# Reading the interface of a minibinder for the RNA polymerase omega subunit

The surface this binder covers belongs to the omega subunit of DNA-directed RNA polymerase from Pseudomonadota. Its helices present a patch of nonpolar side chains and threonines, bordered by charged residues and loops, including the start of the chain.

Target sequence: MARITVEDCLEHIENRFDLTLAATYRAREIAQGHEPRVDINRDKPTVIALREIAEEKTGLEMLRKVPV

Starting binder, 89 residues: SKEAEKLLKLFKKFEKEYEKVLKKLEEAAEDDDDQMNMHVVMMKLFVSAIKQIKNEFKKSKKTKGIVRKYKRKLLLLHDEFLFFLKDIQ

Structure prediction before any mutation:
Amino acid sequence: MARITVEDCLEHIENRFDLTLAATYRAREIAQGHEPRVDINRDKPTVIALREIAEEKTGLEMLRKVPV
Amino acid sequence: SKEAEKLLKLFKKFEKEYEKVLKKLEEAAEDDDDQMNMHVVMMKLFVSAIKQIKNEFKKSKKTKGIVRKYKRKLLLLHDEFLFFLKDIQ
């Protein structure tokens, strides 16, 4: 897979704080055994989460899953 | 206020920690190590996120409610940072 940059993810979630939380919340789900939405190539959960965000498979909906 | 000053100090402390980790990851990353380069991307996001909310707090009116809001944001971010560190080991 082509290299993903911060800018690739910002195209879809402009707020850097929100982007960071969305990525890590999704990574926690993947670490718990939830099915990834992209090809994983045995990557670590945080890498998978960033790829999902760059491909628009995961987004701001992740922020609703954590109580505020 | 005293609580606002304590929170700003905490922001600066965690920001320095995040920048240190970023620097170490950048030093370890080779151009063809795609997974390590993605860890660098994630750490750049942590640095960007903490800078964002620190700057928002610095510009804010330092009411008790606003100080509590930003402390919660910082502690949430820091918990995720600690998860990330465990994940990449």
């Amino acid at each position: 897979m082509a290299r993903i940059t911060v800018e690739d993810c910002l195209e879809h979630i402009e707020n850097r704080f929100d982007l960071t939380l969305a990525a890590t919340y999704r990574a926690r789900e993947i670490a718990q055994g939830h099915e990834p939405r992209v090809d994983i190539n045995r990557d670590k959960p945080t890498v998978i989460a960033l790829r999902e965000i760059a491909e628009e498979k995961t987004g701001l909906e992740m922020l609703r899953k954590v109580p505020v | 206020s005293k609580e606002a000053e304590k929170l700003l100090k905490l922001f600066k402390k965690f920001e320095k920690e995040y920048e240190k980790v970023l620097k170490k990851l950048e030093e370890a990353a080779e151009d063809d190590d795609d997974q390590m380069n993605m860890h660098v991307v994630m750490m750049k996001l942590f640095v960007s996120a903490i800078k964002q909310i620190k700057n928002e707090f610095k510009k804010s009116k330092k009411t008790k409610g606003i100080v509590r809001k930003y402390k919660r944001k910082l502690l949430l971010l820091h918990d995720e940072f600690l998860f990330f560190l465990k994940d990449i080991q």

The binder's second helix lies across target Val6, Leu19, Thr20 and Leu50, while its third helix meets target Phe17, Thr24, Arg28 and Thr46. All structures and effects of edits here are computed, not measured. Each round edits the baseline, meaning the best binder design so far.

## Round 1

Would Val41Leu with Gln89Trp hurt how this binder sticks to the target?

Yes, the pair is predicted to hurt, and the baseline stands. In the second helix, Leu41 keeps valine's contacts with target Thr5, Val6 and Leu50 and adds Ile4. At the binder's tail, Trp89 loses the backbone hydrogen bond to target Lys44 and finds no lasting partner, while binder Asp87 loses contacts with target Pro45 and Thr46. A loosened tail may explain the result, but neither edit is tested alone.

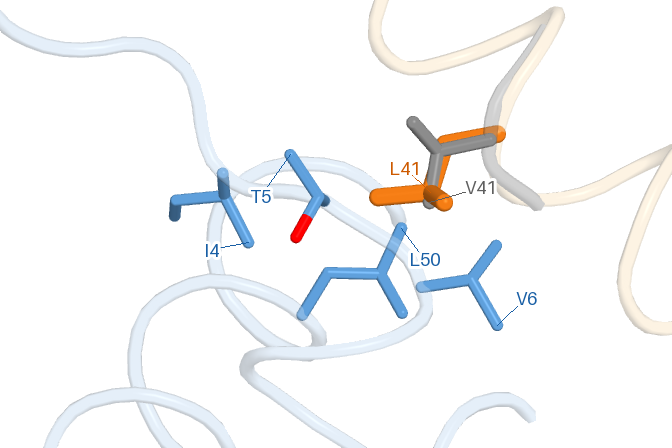
Val41Leu beside target Ile4, Thr5, Val6 and Leu50, with the old side chain gray, the new one orange and target residues blue. Dashes in these pictures mark polar contacts in a single prediction; a bond that most other predictions lack is treated as absent in the text.

## Round 2

Which better describes the Asp34Tyr variant: a stronger binder than the baseline, or a weaker one?

A stronger binder, by prediction, so Tyr34 enters the baseline. In the second helix, Asp34 only grazes target Met1. Tyrosine brushes target Arg3, Ile4, Asp43, Val47 and Arg51, and binder His39 now rests against target Lys44. The ring's contacts are light, but it plausibly covers this mixed surface better than a short, charged side chain.

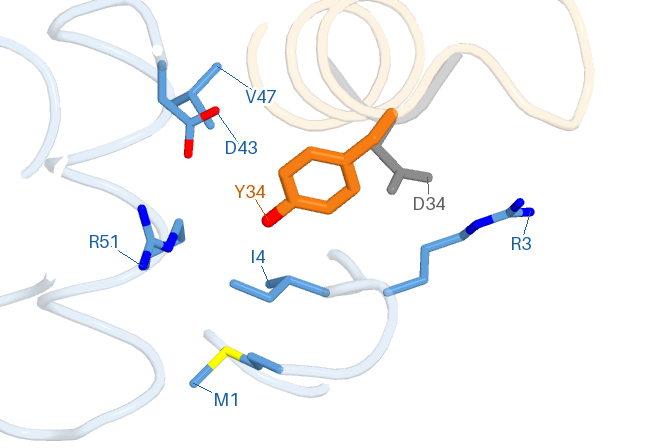
Asp34Tyr among target Met1, Arg3, Ile4, Asp43, Val47 and Arg51.

## Round 3

Is Leu77Phe a neutral change as far as binding goes?

Yes, it is predicted to be neutral, and Leu77 stays. From the third helix, phenylalanine still meets target Phe17 and Thr20 and also reaches Leu21. However, binder Lys44, Ser48 and Ala49 lose touch with target Val6, Arg16 and Thr20, respectively, which may offset the added reach.

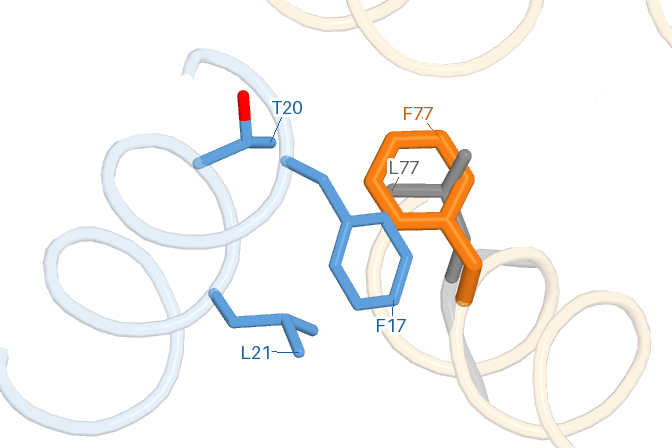
Leu77Phe beside target Phe17, Thr20 and Leu21.

## Round 4

Could Tyr34Asp with Met38Ala cost the binder some of its grip?

Yes, the modelled grip loosens, and both edits are dropped. Asp34 merely skims target Met1 and Arg3. One helical turn along, binder Met38 lies against target Ile4, Val47 and Leu50, whereas alanine reaches only Val47. Losing that nonpolar cover may matter, though undoing round 2 could account for the decline by itself.

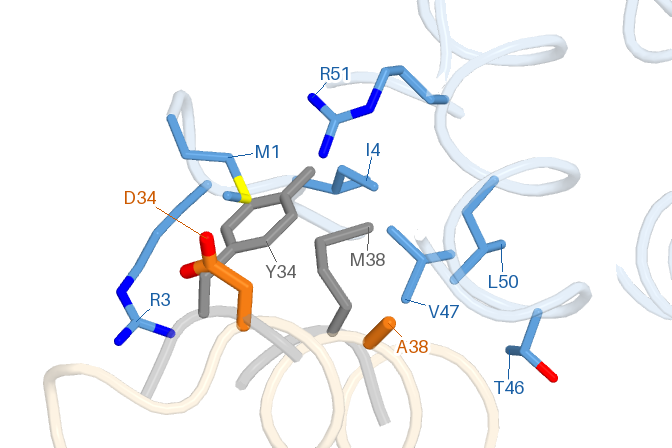
Tyr34Asp and Met38Ala near target Met1, Arg3, Ile4, Val47 and Leu50.

## Round 5

True or false: Ala49Ile makes this a weaker binder?

True, it is expected to become weaker, so Ala49 remains. This second-helix alanine sits against target Phe17 and Thr20. Isoleucine adds target Arg16, but binder Leu45 loses its backbone hydrogen bond to target Thr20, and binder Lys44 leaves target Val6. The branched side chain probably props apart surfaces that alanine lets close.

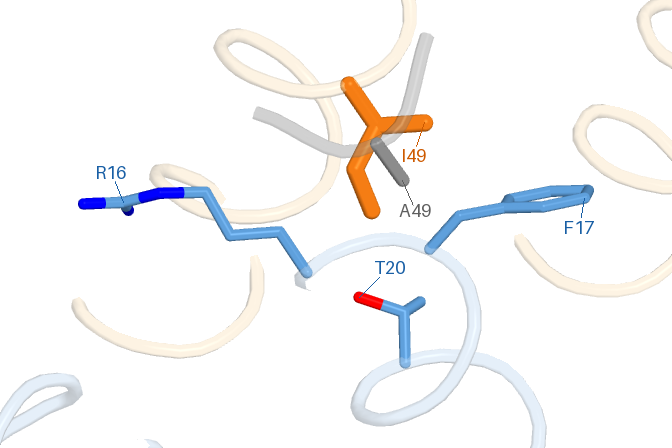
Ala49Ile facing target Arg16, Phe17 and Thr20.

## Round 6

Does Phe46Met with Phe84Asn improve affinity for the target?

No, predicted affinity is steady, and the baseline is unchanged. In the second helix, Met46 keeps the contact with target Thr20 but gives up Thr24, which binder Met42 now touches. In the third, Asn84 only brushes target Thr46, where phenylalanine was seated. Neither ring appears essential.

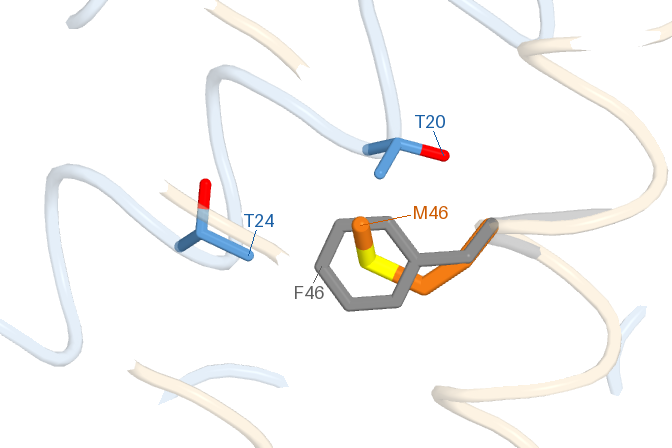
Phe46Met beside target Thr20 and Thr24.

## Round 7

Would Glu80Lys hurt how the binder sticks?

Yes, it is predicted to hurt, and Glu80 stays. This third-helix glutamate hydrogen-bonds to target Thr24, lies against Tyr25 and forms a salt bridge with Arg28. Lysine retains only the packing against target Thr24 and brings a positive charge close to Arg28. Either the lost bonds or the new repulsion could be responsible.

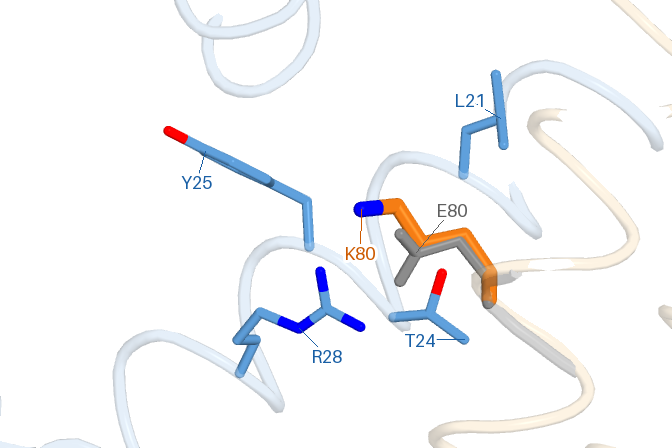
Glu80Lys near target Leu21, Thr24, Tyr25 and Arg28.

## Round 8

Which better describes the variant with Leu45Val and Arg72Met: stronger than the baseline, or weaker?

Neither; it is predicted to bind equivalently and is not adopted. In the second helix, Val45 keeps leucine's contacts with target Val6 and Leu19 and touches Thr20, though the backbone hydrogen bond there disappears. In the third, Met72 gives up arginine's hydrogen bond and packing with target Val68. A smaller nonpolar residue seems adequate at binder position 45, at least in this pairing.

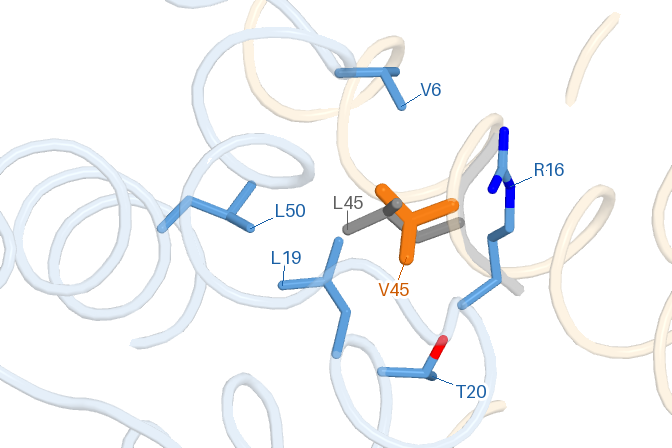
Leu45Val among target Val6, Arg16, Leu19, Thr20 and Leu50.

## Round 9

Is Phe46Met on its own neutral for binding?

Yes, it is computed to be neutral, and the baseline keeps Phe46. As in round 6, methionine holds on to target Thr20 and loses Thr24. A flexible nonpolar chain apparently serves about as well as the ring.

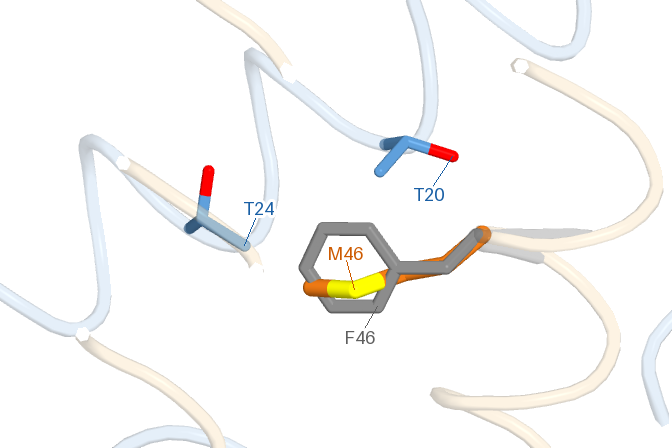
Phe46Met against target Thr20 and Thr24.

## Round 10

Could Gln35Asn cost the binder some grip?

No, the predicted grip stays as before, and so does the baseline. Gln35, in the second helix, leans on target Asp43; the shorter asparagine only grazes Asp43, Lys44 and Val47 in that target loop. Binder His39 also leaves target Lys44, suggesting that close packing here contributes little.

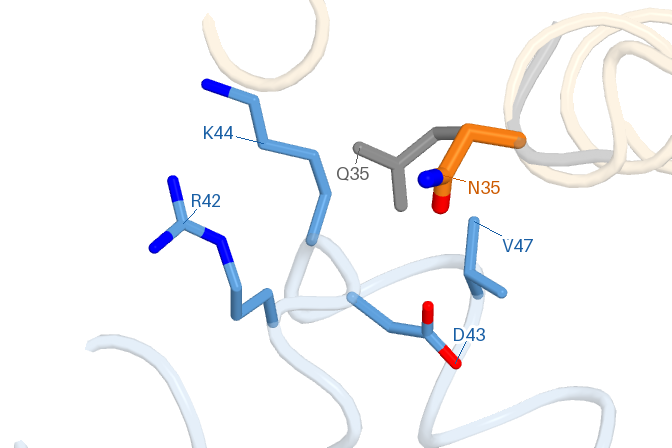
Gln35Asn near target Arg42, Asp43, Lys44 and Val47.

## Round 11

True or false: Met38Gln with Asp87Glu weakens binding?

False, predicted binding strengthens, and both edits join the baseline. Gln38 loses methionine's contact with target Leu50 but keeps Ile4 and Val47, and its amide hydrogen-bonds to the backbone of target Ile4. In the third helix, Glu87 keeps a backbone hydrogen bond to target Lys44 while shedding aspartate's contacts with Pro45 and Thr46. Binder Gln35 also gains a hydrogen bond to target Asp43. Pairing with the target's loop backbone is an attractive explanation, but the credit belongs to the two edits together.

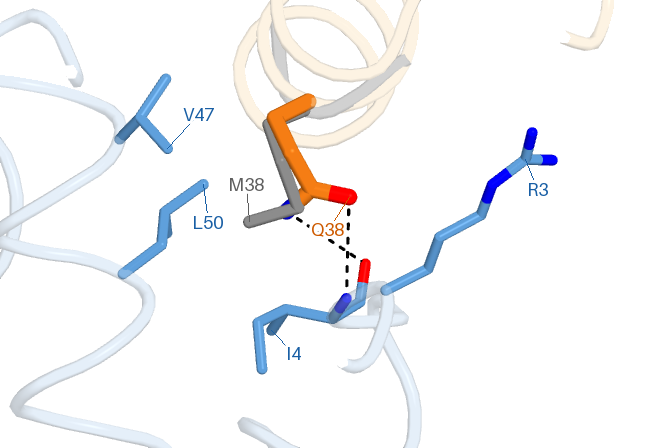
Met38Gln beside target Arg3, Ile4, Val47 and Leu50.

## Round 12

Does Tyr34Glu with Gln38Met improve affinity?

No, predicted affinity drops sharply, and neither edit is kept. Binder Tyr34 now covers target Met1, Arg3 and Val47, of which glutamate retains only Met1. Met38 regains target Leu50 but forfeits the hydrogen bond to Ile4, and binder Gln35 detaches from target Asp43. Losing both ring and amide probably unsettles this end of the helix, though their shares cannot be separated.

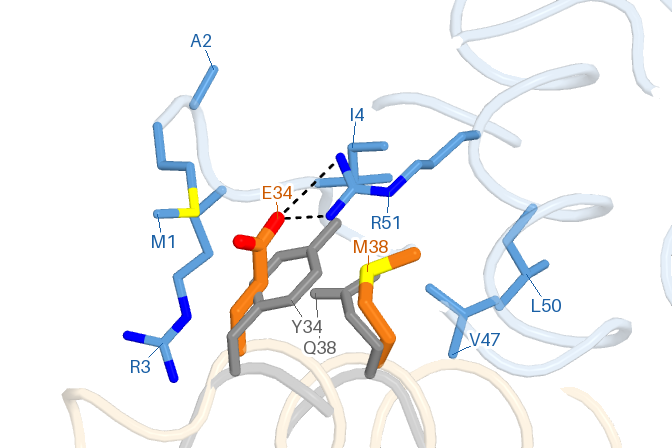
Tyr34Glu and Gln38Met near target Met1, Arg3, Ile4, Val47 and Leu50.

## Round 13

Would Leu45Gln with Ser48Ala hurt how the binder sticks?

Yes, it is predicted to hurt badly, so the baseline holds. Gln45 still touches target Val6 and gains a hydrogen bond to Arg16, but loses leucine's packing against target Leu19 and Thr20. A turn along, Ala48 touches target Arg16 without serine's hydrogen bond. The likely costs are a polar amide on a nonpolar patch and a missing hydroxyl beside it.

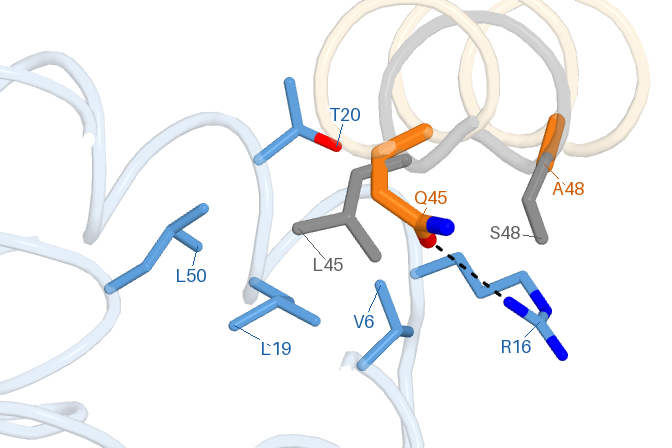
Leu45Gln and Ser48Ala among target Val6, Arg16, Leu19, Thr20 and Leu50.

## Round 14

Which better describes the Glu80Ala variant: stronger than the baseline, or weaker?

Neither; it is modelled as binding equivalently, and Glu80 remains. Alanine touches target Thr24 but loses the hydrogen bond to it and the contacts with Tyr25 and Arg28. Binder Asp79 takes over the salt bridge to target Arg28. This suggests that lysine's trouble in round 7 is its positive charge, or the absence of such a substitute bridge.

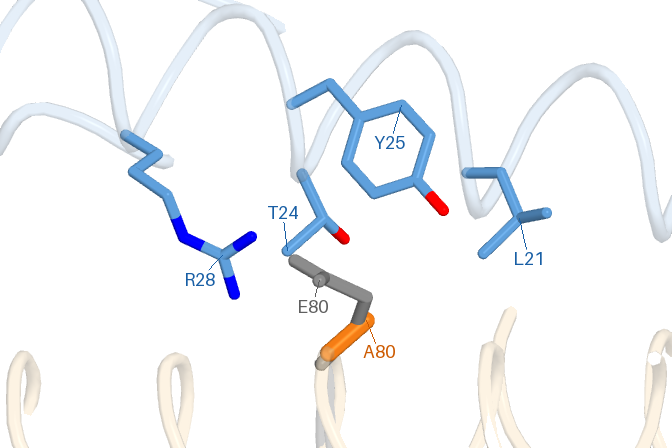
Glu80Ala near target Leu21, Thr24, Tyr25 and Arg28.

## Round 15

Is Leu45Gln alone a neutral change?

No, it is predicted to be detrimental, and Leu45 stays. Glutamine again trades packing against target Leu19 and Thr20 for a hydrogen bond to Arg16, apparently a poor exchange. The decline is smaller than in round 13, which implies that the hydroxyl of binder Ser48 helps, at least alongside Gln45.

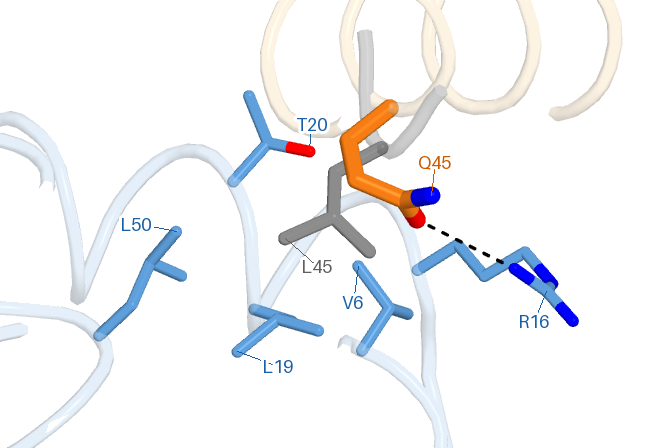
Leu45Gln among target Val6, Arg16, Leu19, Thr20 and Leu50.

## Round 16

Could Gln38Phe with Leu45Met cost the binder some grip?

Yes, the computed grip loosens, and the pair is set aside. Phe38 meets target Val6, Val47, Leu50 and Arg51 but abandons Ile4 and the hydrogen bond to its backbone. Met45 keeps target Leu19 and gains Leu50, while no longer packing against Val6 or Thr20. Nonpolar character alone seems insufficient, though either edit could carry the loss.

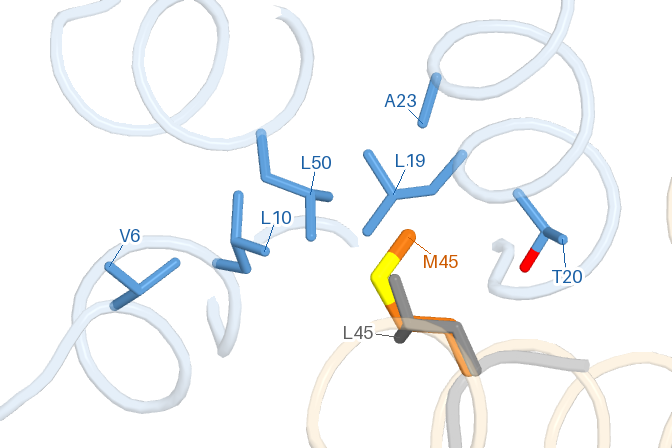
Leu45Met near target Val6, Leu10, Leu19, Thr20, Ala23 and Leu50.

## Round 17

True or false: Leu45Pro with Ser48Lys makes a weaker binder?

True, it is predicted to be far weaker, and both edits are discarded. Pro45 loses target Val6 and Leu19 and only skims Thr20. Lys48 loses serine's hold on target Arg16 and settles nowhere else, while binder Gln38 releases target Ile4. Proline may distort the helix and lysine may be repelled by the arginine, but these effects are not separated.

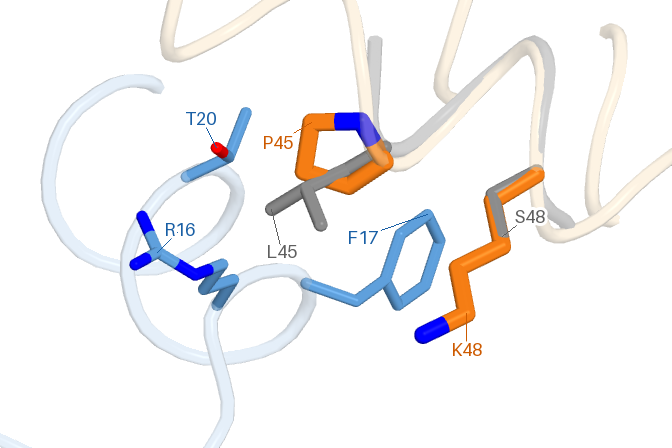
Leu45Pro and Ser48Lys near target Arg16, Phe17 and Thr20, with the old binder laid onto the new pose.

## The resulting design

The best design overall comes from round 11 and carries Asp34Tyr, Met38Gln and Asp87Glu. It is predicted to bind far better than the starting design, and its interface is modelled with confidence.

Final sequence: SKEAEKLLKLFKKFEKEYEKVLKKLEEAAEDDDYQMNQHVVMMKLFVSAIKQIKNEFKKSKKTKGIVRKYKRKLLLLHDEFLFFLKEIQ

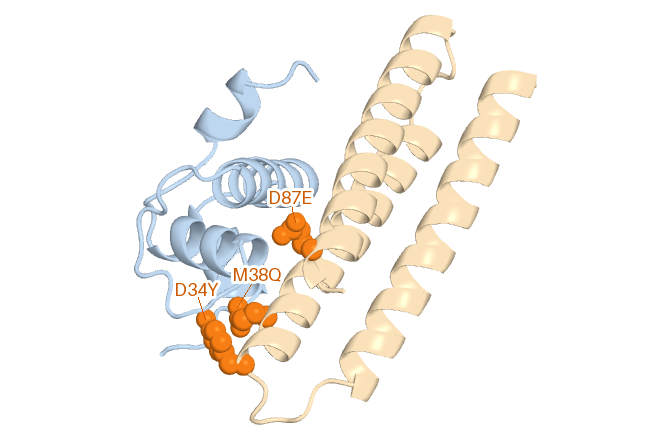
The whole final complex, with the target pale blue, the binder pale orange and side chains that differ from the start as orange spheres.

## What this target wants from a binder

The predictions favor a binder anchored by its second helix. Near the start of the target's chain, they favor tyrosine at binder position 34, covering target Met1, Arg3 and Val47. They also favor binder Gln38, which hydrogen-bonds to the backbone of target Ile4, although its gain is seen only together with Glu87.

At the center, they favor a nonpolar residue at binder position 45 that meets both target Val6 and Leu19: leucine, or perhaps valine. Beside it, they favor binder Ser48 for its hydrogen bond to target Arg16, and a small Ala49 against target Phe17 and Thr20.

Binder positions 35, 46 and 77 tolerate the similar side chains tried, and 72 and 84 tolerate larger changes within paired edits. Binder position 80 accepts glutamate or alanine, with an acidic partner for target Arg28 present in both cases.

The predictions advise against an acidic residue at binder position 34, glutamine at 45, isoleucine's bulk at 49 and positive charge facing target Arg28. On the evidence of a paired edit, they also disfavor proline within the second helix combined with lysine facing target Arg16.